Student: This leucine-rich repeat protein from Neisseriaceae presents acidic and basic side chains interspersed with exposed aromatic rings. How can a binder cover the rings without leaving buried charges unpaired?

The target is: METYFYNKNINLIEVQPAFIRTAMRQAKRYRCGIRILSRPTVAINPTPAPKHAVVDFADLAAYPELPHLQIEHDLESPEFINTDALYRFEQLETLVIEQPIDIDLSQLLALKDLRMDYNKKIRNIGQCTRLERLYLWSYKGKDLTEFQNLTRLKDLLLVRPSVCTLNGIENLTALETIDISYARSLNDISALHRLQAIHQVRNIGLPEKFHDEGFEQK

The starting 64-residue minibinder is: MPKITKRQARLMDKYEHASSYGEDPEYYAQLLEEELKKYGLTLDEFIEYFYENEPQIDDEEIWK

This is the structural model for those sequences.
């Protein structure tokens, strides 16, 4: 009887916190990622994970080649322990974090793809210079200067950011896609115009009030 | 209509950006439909309500 579900569409094992350790042998065999979640979408466990479930990152240690980790929002008030174990995964290229976990992202040296709900416990996004994809929900910065050194960034998504300007992106010439939704404080996109003068971003999504600025909306 | 919950907003965001999570939109549509049944709402009713009210979701509520 399996205690996890293998989602072959995205090459991830979906597992509840209590069963992480038991899934690691098979995760390593598939060379797949791990999605830690609460919901009983796996047929084996018909109930969601309990409230206050403990997510112990040391349970992942049997799989040092872990390439991809997702931590789902559907976990109810989880407790995270041994978070420093994450820094030992030297091949971790993709991290999706929908929970407030105490993490220093500068310690994740292979990271290329970061998708997260912004919070102050997850630090040093601007130090992740290998990033090619950054998806942020609820970014609290007033501009994008924190990201000015992400010179490999190809794909930027911001949902409900607090930014007033896009300053910081002017020279991010690897950008192919930028999508900004629900940015209520945004009033100055001149940095995007300056970027477009030196590098053509192929896909641009902006709030409605900027739709007459000459960018084709996706 | 009741206030949009944190879970509803996150599922709607995932539905809108399903490819970013490696899934087709139907995967998240089904999860959202199951969540909405708890409140007696259809997906179509919720989507219309969401777009009328989404800009007013308090970001602080997302983490509580």
């Amino acid at each position: 009887m399996e205690t996890y579900f293998y989602n072959k569409n995205i090459n991830l094992i979906e597992v509840q916190p209590a069963f992480i350790r038991t899934a690691m042998r098979q995760a390593k065999r598939y060379r797949c990622g791990i999605r830690i979640l609460s919901r009983p979408t796996v047929a084996i466990n018909p109930t969601p994970a309990p409230k206050h479930a403990v997510v112990d990152f040391a349970d992942l240690a049997a799989y040092p080649e872990l390439p991809h980790l997702q931590i789902e929002h559907d976990l109810e008030s989880p407790e995270f322990i041994n978070t420093d174990a994450l820094y030992r995964f030297e091949q971790l290229e993709t991290l999706v974090i929908e929970q407030p976990i105490d993490i220093d992202l500068s310690q994740l040296l292979a990271l290329k793809d970061l998708r997260m709900d912004y919070n102050k416990k997850i630090r040093n996004i601007g130090q992740c210079t290998r990033l090619e994809r950054l998806y942020l929900w609820s970014y609290k910065g007033k501009d994008l200067t924190e990201f000015q050194n992400l010179t490999r960034l190809k794909d930027l998504l911001l949902v409900r950011p607090s930014v007033c300007t896009l300053n910081g992106i002017e020279n991010l010439t690897a950008l192919e896609t930028i999508d900004i939704s629900y940015a209520r404080s945004l009033n100055d996109i001149s940095a995007l115009h300056r970027l477009q003068a030196i590098h053509q971003v192929r896909n641009i999504g902006l709030p409605e009030k900027f739709h007459d600025e000459g960018f084709e909306q996706k | 209509m009741p206030k949009i919950t944190k879970r509803q907003a996150r599922l709607m965001d995932k539905y809108e950006h399903a490819s970013s999570y490696g899934e087709d939109p139907e995967y998240y549509a089904q999860l959202l439909e199951e969540e909405l049944k708890k409140y007696g709402l259809t997906l179509d009713e919720f989507i219309e309500y969401f777009y009328e009210n989404e800009p007013q979701i308090d970001d602080e509520e997302i983490w509580k």

Tutor: We can compare each variant with the baseline, the best design so far. All complexes here are modelled, and all binding outcomes are predicted rather than measured.

Student: Binder H17 rests against target L157, while binder I47 has no steady contact. Would H17F/I47L tighten or loosen the grip?

Tutor: Neither, the prediction suggests, so the baseline stays. F17 adds target Y135 and W137, but the binder shifts and its S20 loses contacts. Gains and losses may cancel.

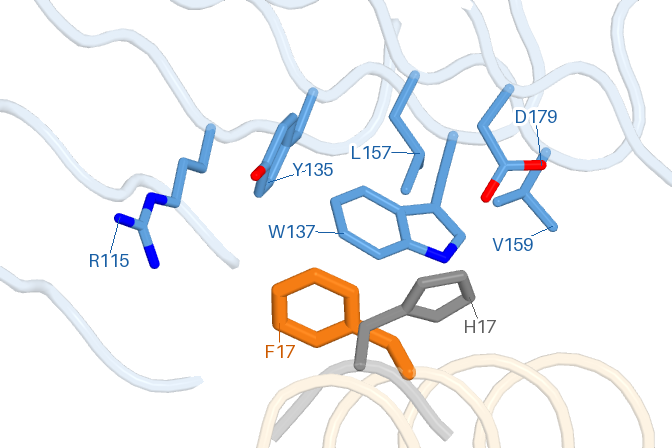
H17F is shown with the old side chain gray, the new one orange, and target residues, including Y135, W137 and L157, blue. Each close-up shows one of several predicted models, with close polar atoms joined by dashes; the description keeps to bonds found in a majority of the models.

Student: Binder R10 touches target H73 and forms salt bridges with E98 and D117. If we shorten it and H17 through R10V/H17A, do we lose affinity?

Tutor: Yes, predicted affinity falls sharply, and no reliable pose emerges. Both small side chains probably fall short of the old partners.

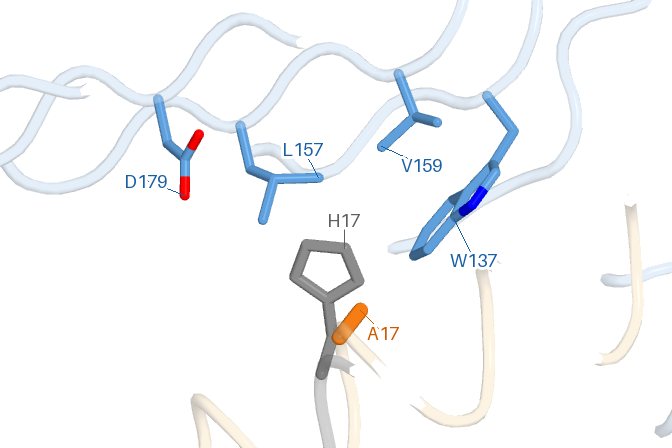
H17A is shown near target W137, L157 and V159.

Student: Binder Y21 contacts target R35, V96 and W137, and binder Y27 hydrogen-bonds to target E14 and R39. Should I expect Y21W/Y27D to leave binding intact, or alter it?

Tutor: Expect it to worsen. W21 moves to target R115, R133 and Y135, while D27 has no steady partner, perhaps because aspartate is too short.

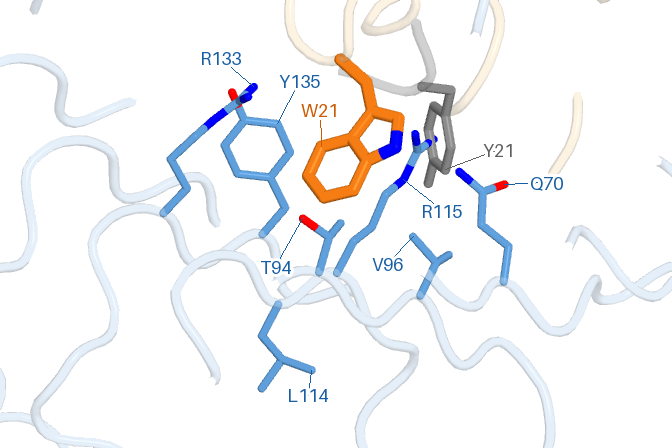
Y21W is shown near target V96, R115, R133 and Y135.

Student: Binder S20 touches target Y135 and makes a backbone hydrogen bond to R115. What happens if we replace it and the salt-bridging R10, with R10Y/S20L?

Tutor: Predicted binding gets weaker. The binder's placement is uncertain, so contacts cannot tell us which change is responsible.

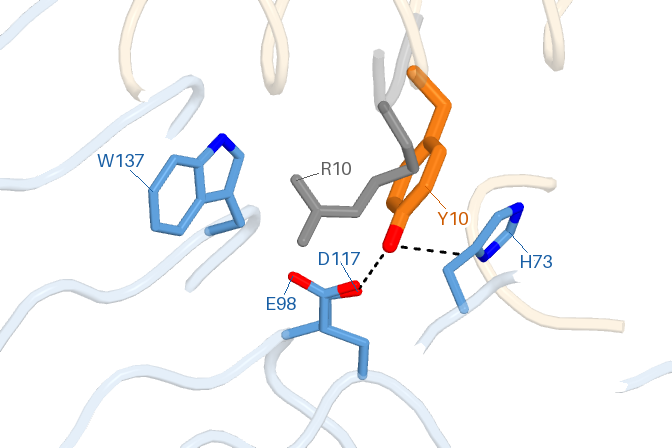
R10Y is shown near target H73, E98 and D117.

Student: Binder E23, in a loop, pairs with target R35, and binder D59 with target K140. Would E23S/D59E tighten or loosen the grip?

Tutor: Loosen it greatly, in the prediction, with no dependable pose. Serine cannot form a salt bridge, and the longer glutamate may misalign the other.

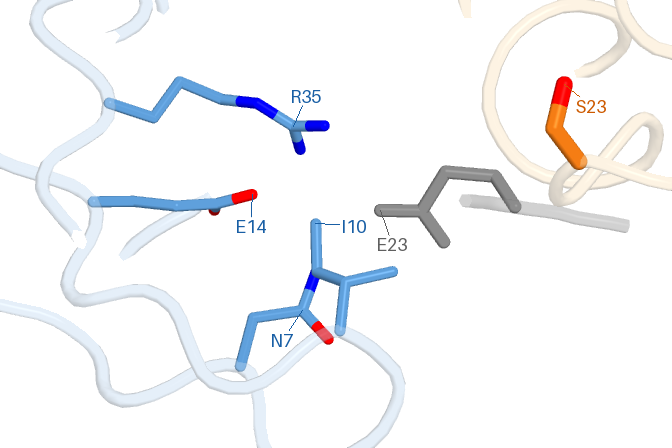
E23S is overlaid on the baseline pose near target N7, E14 and R35.

Student: Binder D13 touches target W137 and pairs with R160. If we make D13R/Y27F, also removing Y27's hydrogen-bonding hydroxyl, do we lose affinity?

Tutor: Yes, computed affinity falls. The pose shifts, R13 sits near the likewise positive target R160, and F27 holds no steady contact. Repulsion and lost hydrogen bonds may both contribute.

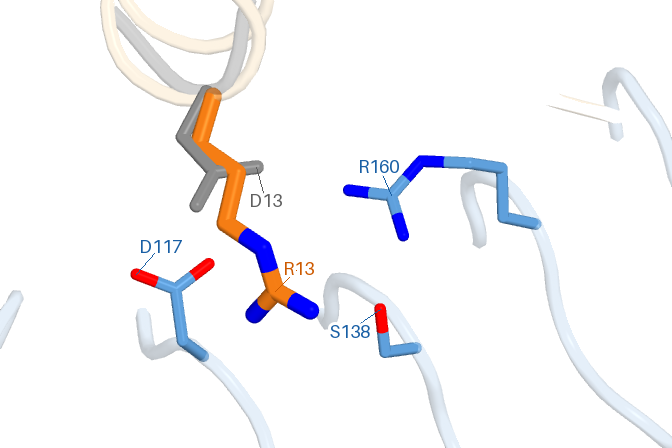
D13R is shown near target D117, S138 and R160, with the old binder overlaid on the new pose.

Student: In the binder's fourth helix, D59 pairs with target K140, and I62 grazes target D117. Should I expect D59Y/I62Y to leave binding intact?

Tutor: No, expect it to be much worse. No clear pose emerges, but a lost charge pair and added bulk are plausible causes.

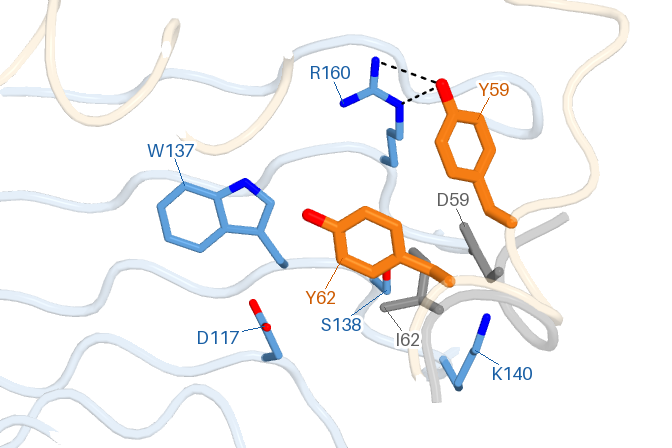
D59Y/I62Y is shown near target D117, K140 and R160.

Student: Back to binder R10, beside the target's acids, and S20, against target Y135. What happens with R10Y/S20I?

Tutor: Binding is predicted to weaken, and the pose is unresolved. A bulky hydrophobic group may not suit position 20, though neither variant there separates that from R10Y.

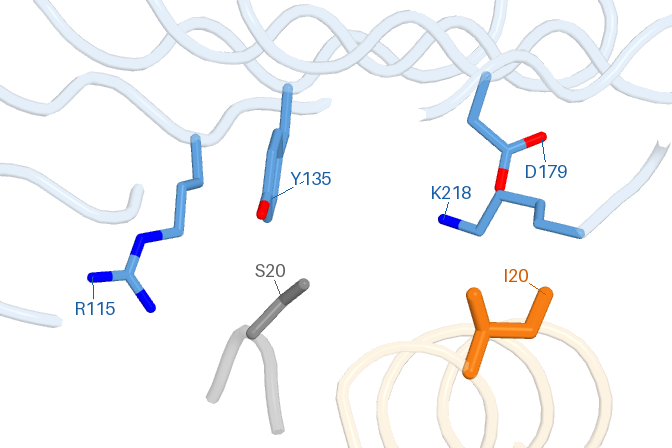
S20I is overlaid on the baseline pose near target R115 and Y135.

Student: Binder W63 lies against target Q99, P100, D117 and N119. Would R10Y/W63Y, which also gives up R10's salt bridges, tighten or loosen the grip?

Tutor: The modelled grip loosens greatly, leaving no trustworthy pose. Tyrosine may cover that patch less well than tryptophan's double ring, but its effect isn't isolated.

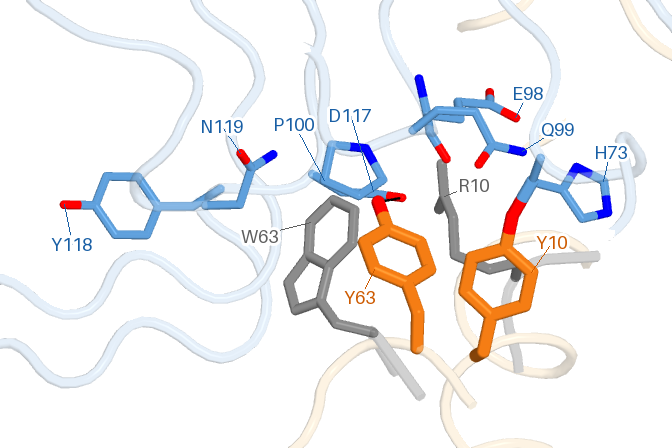
R10Y/W63Y is shown near target H73, Q99, P100 and D117.

Student: Binder D13 pairs with target R160, while binder Q56 has no regular partner. If we make D13N/Q56H, do we lose affinity?

Tutor: Yes, predicted affinity drops steeply, and placement is uncertain. Asparagine may give up the charge pair without offering enough packing in return.

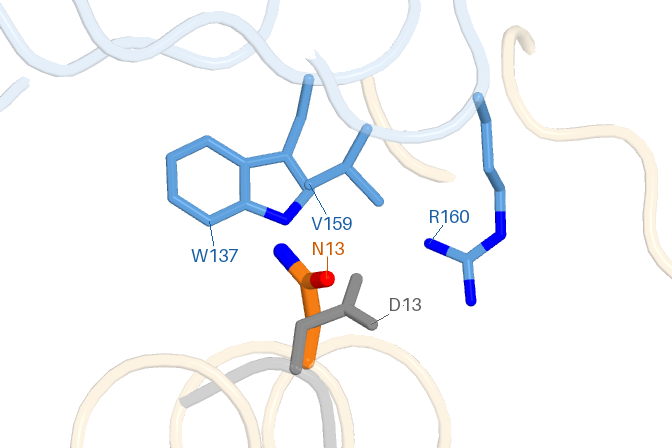
D13N is overlaid on the baseline pose near target W137, V159 and R160.

Student: Binder G22, in a loop, brushes target I10, and binder R10 still bridges target E98 and D117. Should I expect R10Y/G22S to leave binding intact?

Tutor: Expect a large improvement, making this the baseline. Y10 lies against target H73 and hydrogen-bonds to D117, while S22 grazes target R115. The binder shifts: its K14 loses its salt bridges, but its R7 hydrogen-bonds to the target backbone from H73 to L75. Since R10Y fares poorly with other partners, context seems decisive. Serine, being less flexible than glycine, may favor a loop shape that accommodates the new pose.

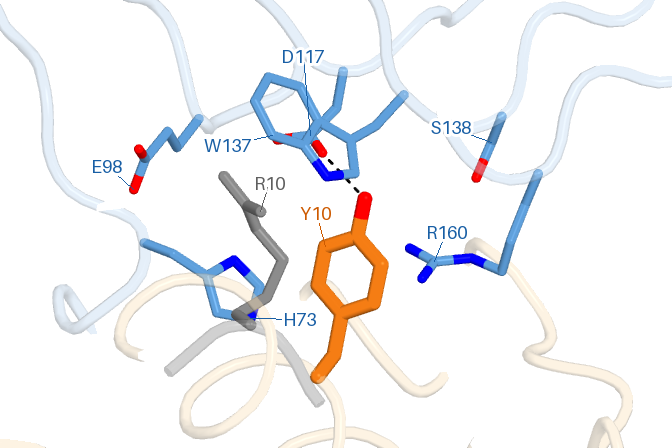
R10Y is shown near target H73, D117 and W137.

Student: Now binder D13 pairs with target R160, and binder H17 touches target W137 and V159. What happens with D13L/H17F?

Tutor: Predicted binding gets much weaker. Both new residues meet target W137 and Y182, but the pose shifts and binder R7 loses its bonds to the target backbone. Extra local packing may cost anchoring elsewhere.

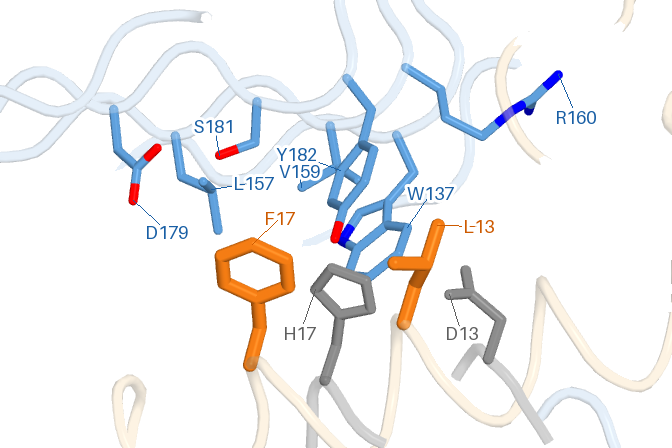
D13L/H17F is shown near target W137, V159, R160 and Y182.

Student: Binder D13 keeps that salt bridge, and I47 still lacks a steady contact. Would D13M/I47L tighten or loosen the grip?

Tutor: Tighten it, by prediction, so both changes join the baseline. M13 nestles against target W137 and Y182, L47 brushes target F210, and binder Y10 gains target W137 and S138. Flexible methionine may fit the rings well enough to repay the lost bridge, though neither change is tested alone.

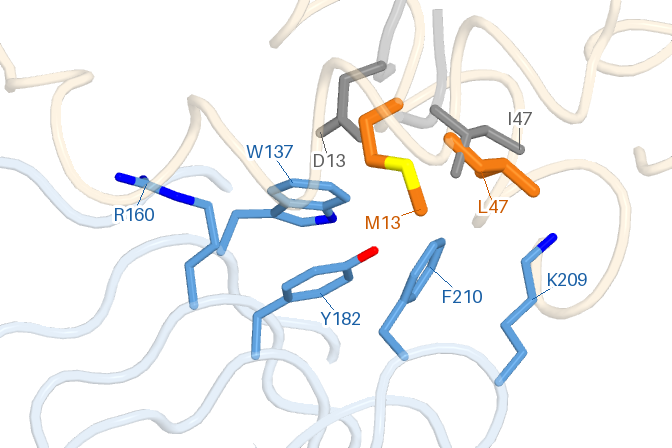
D13M/I47L is shown near target W137, Y182 and F210.

Student: Binder Y15 only skims target D74, and binder E26 has no steady partner. If we make Y15F/E26L, do we lose affinity?

Tutor: Yes, computed affinity falls. Neither new residue engages the target, yet binder K14 and H17 lose hydrogen bonds to target H73 and Y135, respectively. The effect appears indirect.

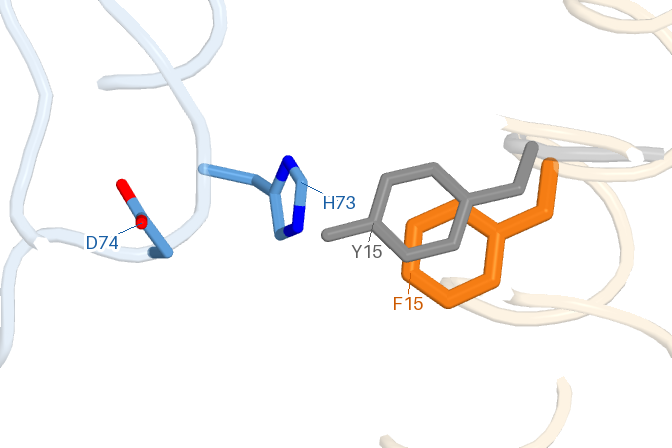
Y15F is shown near target H73 and D74.

Student: Binder Y10 hydrogen-bonds to target D117 and S138, and binder Y28 to target E72 and R115. Should I expect Y10N/Y28D to leave binding intact?

Tutor: No, expect a severe loss, with no convincing pose. The shorter side chains probably cannot reproduce the tyrosines' reach and packing.

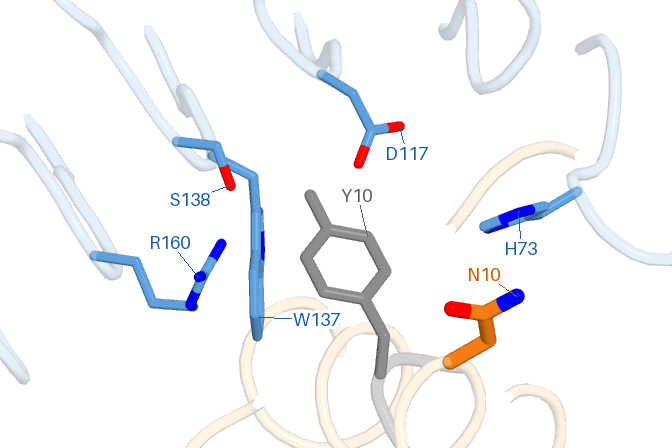
Y10N is overlaid on the baseline pose near target H73, D117 and S138.

Student: Binder D24 pairs with target R35, and binder E54 with target R160 and R184. What happens with D24N/E54Y?

Tutor: Modelled binding gets far weaker. N24 just grazes target N9, while Y54 rests on target R160 and Y182. Packing apparently cannot replace the salt bridges lost across these two sites.

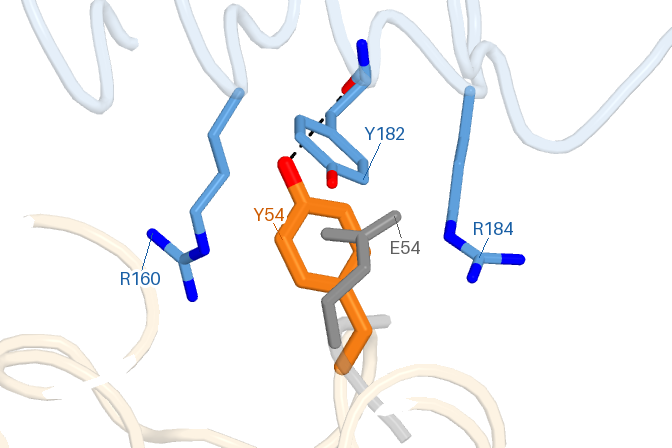
E54Y is shown near target R160, Y182 and R184.

Student: Which design comes out best overall?

Tutor: The one carrying R10Y/D13M/G22S/I47L, predicted to bind far better than the start.

Its sequence is: MPKITKRQAYLMMKYEHASSYSEDPEYYAQLLEEELKKYGLTLDEFLEYFYENEPQIDDEEIWK

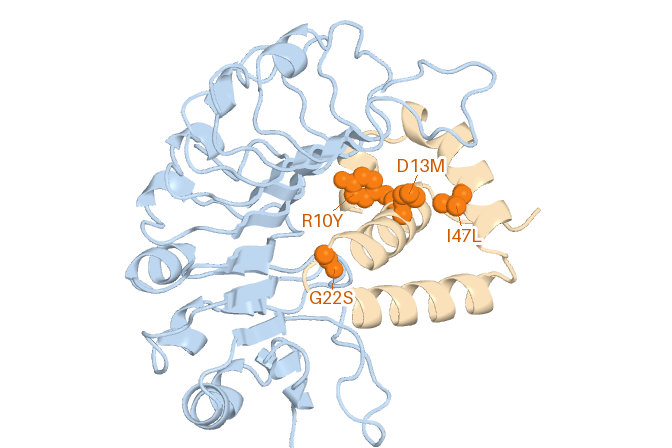
The final complex shows the target in pale blue and the binder in pale orange, with side chains that differ from the start as orange spheres.

Student: So what does this target want from a binder?

Tutor: The predictions favor a first helix that combines packing with polar bonds. Binder Y10, accompanied by S22 in the loop, offers a ring to target H73 and W137 and a hydroxyl to D117 and S138. Flexible binder M13, introduced with L47, covers target W137 and Y182, while positive binder K14 pairs with target E98 and D117.

Around that center, they favor acids at binder positions 23, 24, 54 and 59, facing the target's arginines and K140, along with hydrogen-bonding tyrosines at binder 27 and 28 and a broad tryptophan at 63. They disfavor short residues at 10, bulky hydrophobic ones at 20, a positive charge at 13, and packing gained at the cost of hydrogen bonds to the target backbone. Because every variant carries two changes, each single-position preference remains an inference.